Recognition of a Corynebacterium acetyltransferase by a nanobody

An exposed alanine, set on a helix with an aspartate and a lysine close by, marked the site that a designed nanobody covered on a GNAT family N-acetyltransferase from Corynebacterium. Every structure here was computed, and the effect of each replacement was inferred from those predictions, not measured.

Target sequence: MVESETNKEIRHDPDNSRYTVQVNQDIAGYAAYEEKDGVRNFNHTVVEEAYRGQGLSKELIAFALDDTREAGLKIVPTCSAVADFIAKNGEYADLIAGEDER

Starting nanobody: EVQLLESGGGEVQPGGSLRLSCAASGFTFYYSLESWYRQAPGKQREWVSVISSSGNSSYAESVKGRFTISRDNAKNTLYLQMSSLRAEDTAVYYCARLDISGDHGYPVSWGQGTLVTVKP

Folding the sequences together gives this model.
Amino acid sequence: MVESETNKEIRHDPDNSRYTVQVNQDIAGYAAYEEKDGVRNFNHTVVEEAYRGQGLSKELIAFALDDTREAGLKIVPTCSAVADFIAKNGEYADLIAGEDER
Amino acid sequence: EVQLLESGGGEVQPGGSLRLSCAASGFTFYYSLESWYRQAPGKQREWVSVISSSGNSSYAESVKGRFTISRDNAKNTLYLQMSSLRAEDTAVYYCARLDISGDHGYPVSWGQGTLVTVKP
Repeated sequence: MVESETNKEIRHDPDNSRYTVQVNQDIAGYAAYEEKDGVRNFNHTVVEEAYRGQGLSKELIAFALDDTREAGLKIVPTCSAVADFIAKNGEYADLIAGEDER
Repeated sequence: EVQLLESGGGEVQPGGSLRLSCAASGFTFYYSLESWYRQAPGKQREWVSVISSSGNSSYAESVKGRFTISRDNAKNTLYLQMSSLRAEDTAVYYCARLDISGDHGYPVSWGQGTLVTVKP
């Protein structure tokens, strides 16, 4: 028997100021932000309990930060999940607003 | 208002070691991310290392295995232990500390820098 492919999609949902990860039609998680003056304050990250332990938050946050950089914006990682992601992937530290004031 | 003071820079021979310190003063409740950056003459500032409040850390490829970031929460001090120093490590080193206890603005604080010179 051929195993079904899991359909996983991460996309930007700008109308709700968030990035979502969908797994087989379910919203499995999201990274929400508040945007002001060219800065996205990533302040809330959720992965539904049924989908935890699969690396979805890492993939979701990476996508969100990459997309934000592509848009020419800066971030504030007030959510601990995003801050910890940046600590483990320090090349994203230059996205933090105020980092380039010096 | 937070004031950051870097110290520990100086001249050193190749292969030597230095420990940089970044002391914070003023009123703060929580640093979520703390970083070291450096800027060599005529170059753009580059990220060196970062540590989170949970102890997760990472390093620029050019310093992995030679530099260690740490902090002492009781002293509110960030450290960068540098070893096996090379001439290309010569730069002004800056600490940056992100305080997320406030609700607005850009909470990154910077020090004035401390010079590290590795003699060729």

Numbering runs sequentially along each chain and follows no antibody scheme. At the start, the nanobody's CDR1 and CDR2 loops gathered around that alanine, Ala87, and its neighbors Asp84 and Lys88. CDR3 reached the target's Val39, Pro77 and Thr78, while the framework met the stretch from Gly90 to Glu99.

1. The first round tried S52N in CDR2, where the binder's serine was hydrogen bonded to target Asp84. The calculation strongly disfavored it, and the starting design remained the running best. No reliable pose emerged. Asparagine can also donate a hydrogen bond, but it may have been too long for this space.

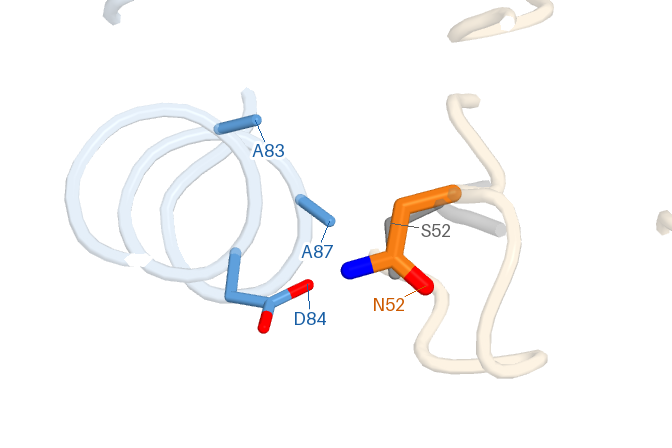
S52N laid onto the earlier pose, with the old side chain gray, the new one orange, and target Ala83, Asp84 and Ala87 blue. Only one of the repeated predictions is pictured each time, with dashes for its possible hydrogen bonds; the discussion ignores those that don't recur across predictions.

2. L98H replaced a CDR3 leucine that rested against target Pro77. The predicted loss was large. The nanobody could no longer be placed with confidence, perhaps because a rigid, polar imidazole suited the nonpolar proline ring less well than leucine did.

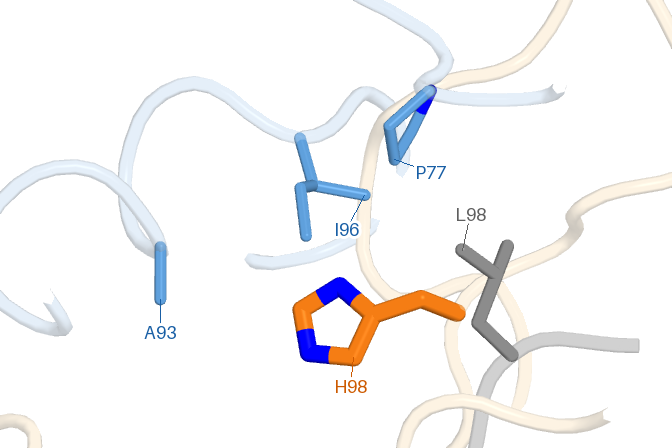
L98H laid onto the earlier pose, beside target Pro77, Ala93 and Ile96.

3. N56D put a negative charge on a CDR2 residue that lay against target Lys88. This variant ranked far worse. Asp56 formed a salt bridge with the lysine but also sat near target Asp84. The pose shifted, and the binder's Ile100, Tyr106 and Trp110 lost their contacts. Repulsion between the carboxylates probably outweighed the new ion pair.

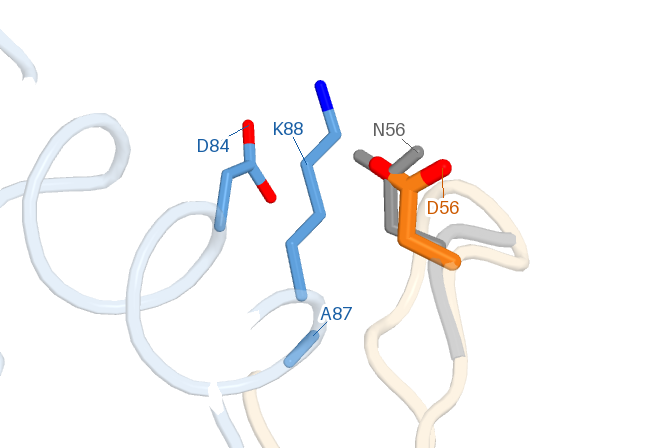
N56D with target Asp84, Ala87 and Lys88.

4. I51Y enlarged a CDR2 isoleucine that only grazed target Ala87. The result was a much poorer predicted binder, with no dependable pose. So slight a contact does not explain the loss. This position usually faces the nanobody's core, where tyrosine may have disturbed the support for the loop.

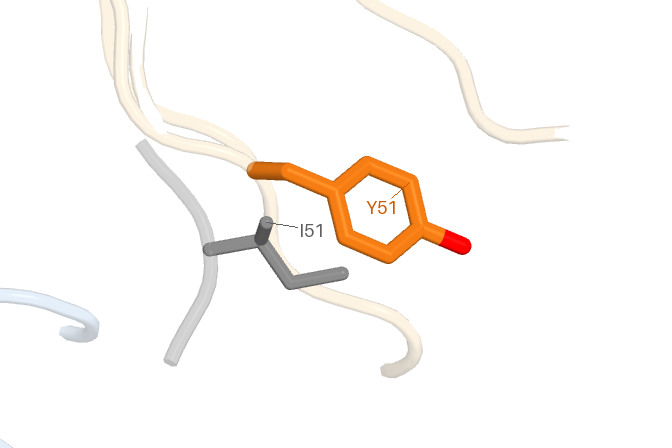
I51Y, with no target residue near enough to be drawn.

5. S58W altered a CDR2 serine that was hydrogen bonded to the backbone of target Ala87 through both its main chain and its hydroxyl. The replacement was predicted to be very harmful and left the pose unresolved. Tryptophan lacks the hydroxyl, and its bulk plausibly kept the backbones apart.

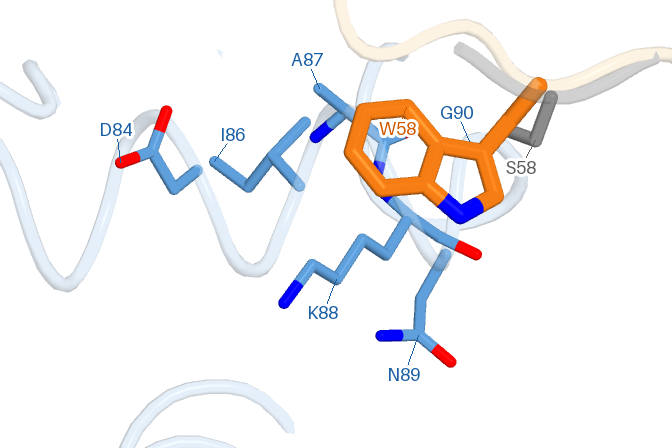
S58W laid onto the earlier pose, near target Ala87, Lys88 and Gly90.

6. N56W exchanged the binder's asparagine beside target Lys88 for an aromatic residue. It ranked far below the running best and yielded no trustworthy pose. Together with round 3, this suggested that a compact, neutral side chain suited the space near the target's lysine and aspartate.

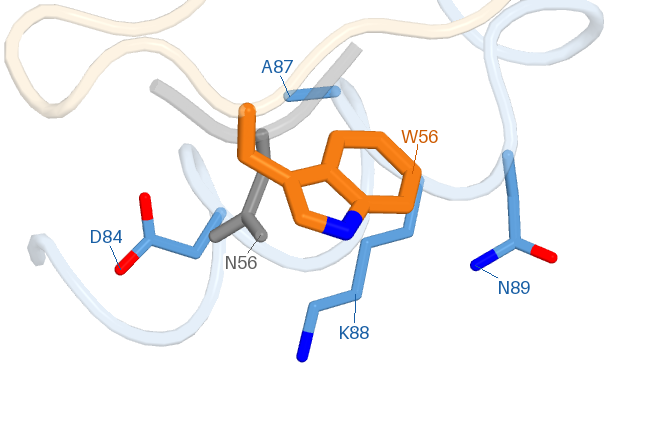
N56W laid onto the earlier pose, near target Asp84, Ala87 and Lys88.

7. Y106K replaced the CDR3 tyrosine that leaned on target Val39. The calculation disfavored it heavily, and the arrangement of the complex became uncertain. A charged lysine was probably a poor substitute for a ring against this nonpolar surface.

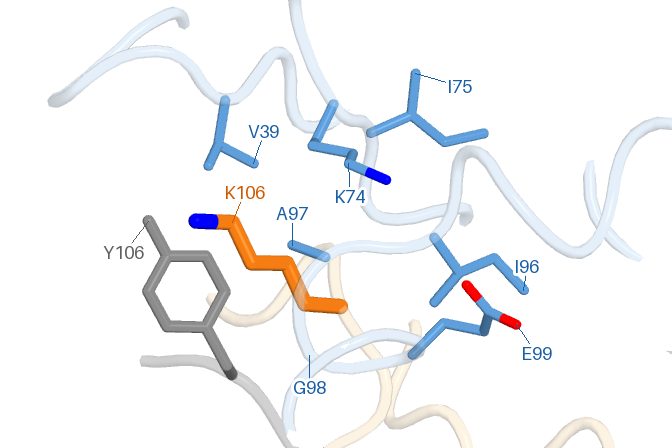
Y106K laid onto the earlier pose, near target Val39, Lys74, Ile96 and Glu99.

8. L33S shortened the CDR1 leucine that nestled among target Ala83, Ile86 and Ala87. A large predicted loss followed, with no credible pose. Serine was presumably too small and polar to cover this hydrophobic face of the helix.

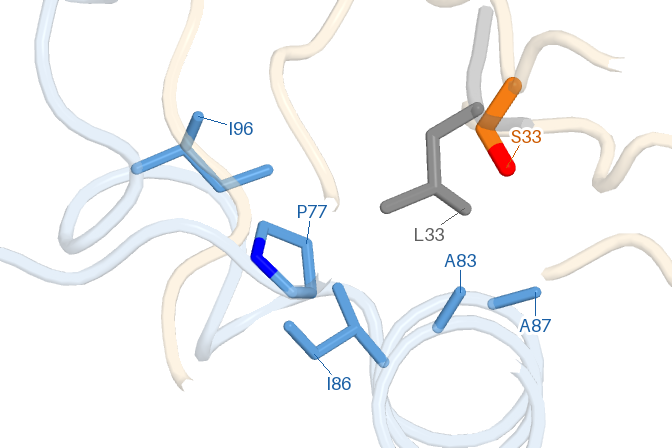
L33S laid onto the earlier pose, facing target Ala83, Ile86 and Ala87.

9. Y106M put methionine in place of the binder's tyrosine on target Val39. It was predicted to be harmless but no improvement, so the starting design was kept. Met106 lay against target Ala97 instead. Unlike lysine, it apparently could trade one nonpolar contact for another.

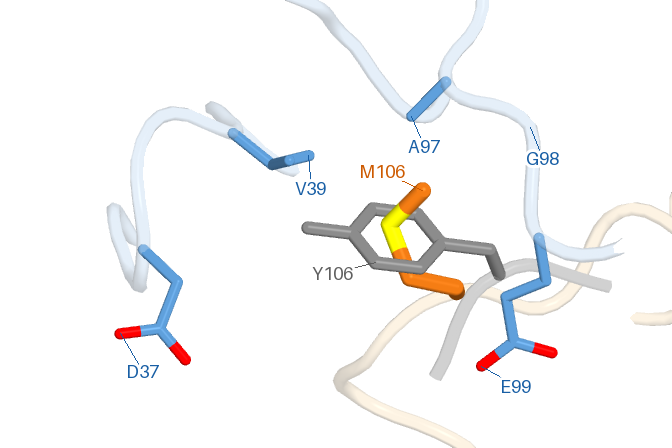
Y106M with target Val39, Ala97 and Glu99.

10. P107R replaced a CDR3 proline that had no persistent contact with the target. The calculation favored it, and it became the running best. Arg107 found no lasting partner either, but the binder's Asp103 gained a backbone hydrogen bond to target Asn41, and its His104 bonded to target Glu34. Binder Tyr106 left target Val39, and binder Trp110 left target Glu99. Removing proline's constraint may have let the loop settle differently, although the added charge could also have mattered.

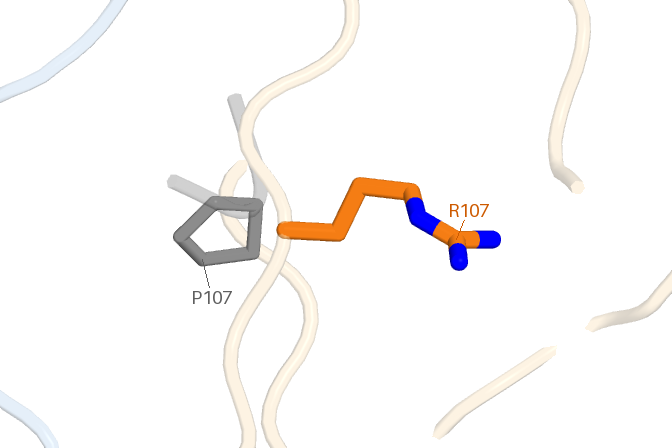
P107R, with no target residue within drawing range.

11. I100H, made with Arg107 in place, changed the CDR3 isoleucine that touched target Thr78. It ranked worse and was dropped. His100 still touched the threonine, so the contacts offered no clear explanation. A branched aliphatic group may simply have fitted better.

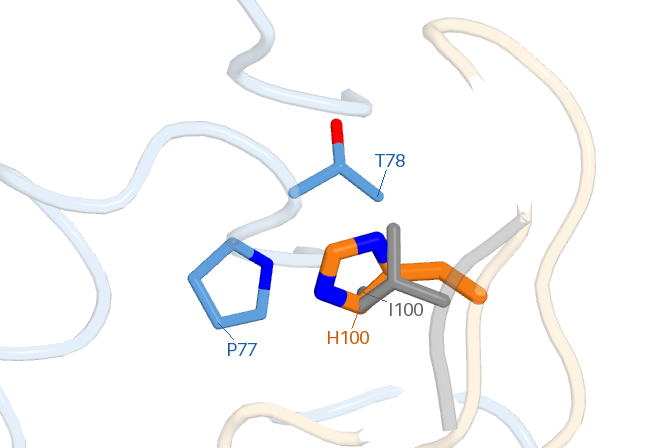
I100H with target Pro77 and Thr78.

12. L33Y installed a phenol ring where the binder's leucine met target Ala83, Ile86 and Ala87. The variant was a far poorer predicted binder and had no well-defined pose. Since serine had also fared badly, the patch seemed to call for a nonpolar side chain of about leucine's size.

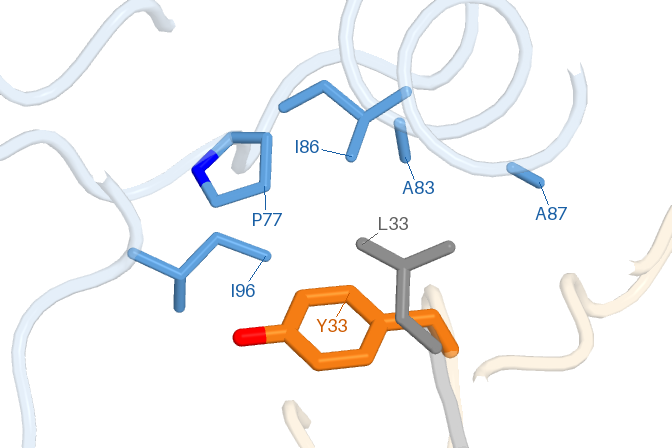
L33Y with target Ala83, Ile86 and Ala87.

13. G105S added a side chain to a CDR3 glycine that made no consistent target contact. This brought a predicted gain, and Ser105 joined Arg107 in the running best. The serine did not engage the target itself, but its neighbor His104 now made a backbone hydrogen bond to target Asn41, lay against Asn43 and was hydrogen bonded to Thr78. The bonds gained in round 10 disappeared. Serine is less flexible than glycine and probably steered the loop into this new register.

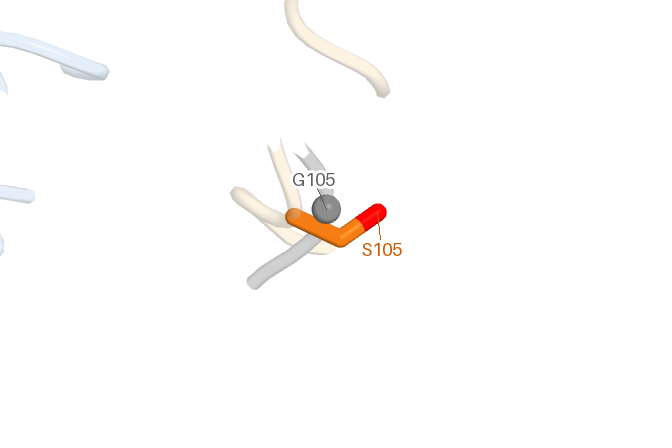
G105S, with no target residue close enough to appear.

14. H104G removed the side chain of that binder histidine, the residue engaging target Asn41, Asn43 and Thr78. It was predicted to be harmful and was not kept. Gly104 merely brushed Thr78, while binder Leu98 lost target Val76 and framework Tyr94 lost target Arg102. The imidazole had likely helped to anchor the loop.

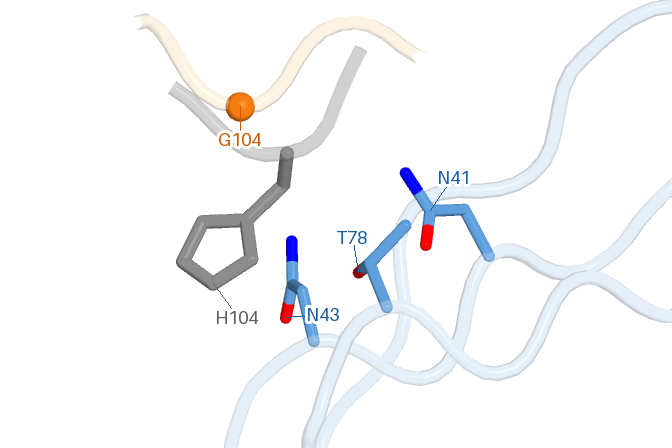
H104G with target Asn41, Asn43 and Thr78.

15. Y106M was tried on the remodelled CDR3, in which the tyrosine rested on target Val76 and Thr78. This time it ranked far worse. Met106 touched Val76 and Ile96 but not Thr78. Binder Leu98 moved from target Val76 to Ile96, and binder His104 lost its hydrogen bond to Thr78. The ring, dispensable in round 9, seemed to have become a support for the new loop arrangement.

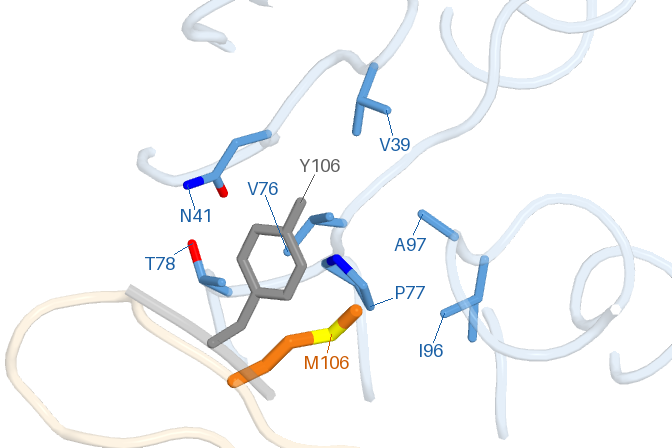
Y106M with target Val76, Thr78 and Ile96.

16. S57Y enlarged a CDR2 serine in glancing contact with target Ala87 and Lys88. The ranking was essentially unchanged, and the running best stood. Tyr57 remained just as peripheral, which probably explains why its bulk was tolerated. Elsewhere, binder Tyr31 settled against target Ser80 and Ala83 and bonded to Asp84, while binder His104 lost its hydrogen bond to target Thr78. These changes may have offset each other.

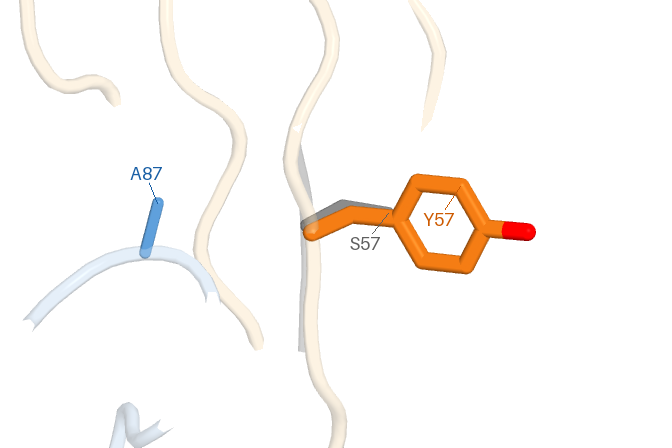
S57Y with target Ala87.

The best design overall came from round 13 and carried P107R and G105S. It ranked far better than the start, and its interface was predicted with moderate confidence.

Final nanobody: EVQLLESGGGEVQPGGSLRLSCAASGFTFYYSLESWYRQAPGKQREWVSVISSSGNSSYAESVKGRFTISRDNAKNTLYLQMSSLRAEDTAVYYCARLDISGDHSYRVSWGQGTLVTVKP

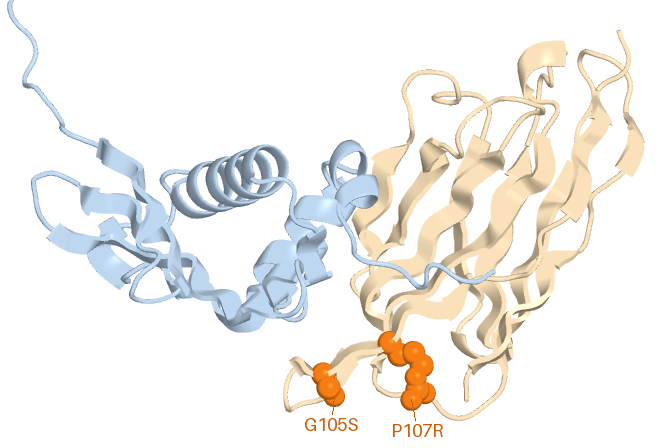
The final complex, with the target pale blue, the binder pale orange, and the side chains changed by P107R and G105S as orange spheres.

At the target's helix, the predictions favored a close fit of modest side chains. The binder's Leu33 and Val50 covered the nonpolar patch around Ala87, its Ser52 and Ser54 offered hydroxyls to Asp84, its neutral Asn56 lay along Lys88, and its Ser58 bonded to the target backbone. Framework Tyr37 and Trp47 extended the interface around target Ala93, as did Arg45, Tyr94 and Trp110 around target Arg102, though none of these was varied.

In CDR3, the predictions favored aliphatic Leu98 and Ile100 and aromatic Tyr106 over the target's Val76 to Thr78, with His104 reaching target Asn41, Asn43 and Thr78. Ser105 and Arg107 appeared to help indirectly, by shaping the loop. The changes to avoid in the binder were added bulk at 51, 52, 56 or 58, an acid at 56, a small polar or large aromatic residue at 33, histidine at 98 or 100, and glycine at 104. At 106, lysine was disfavored in the starting loop, whereas methionine became costly only after the loop had rearranged.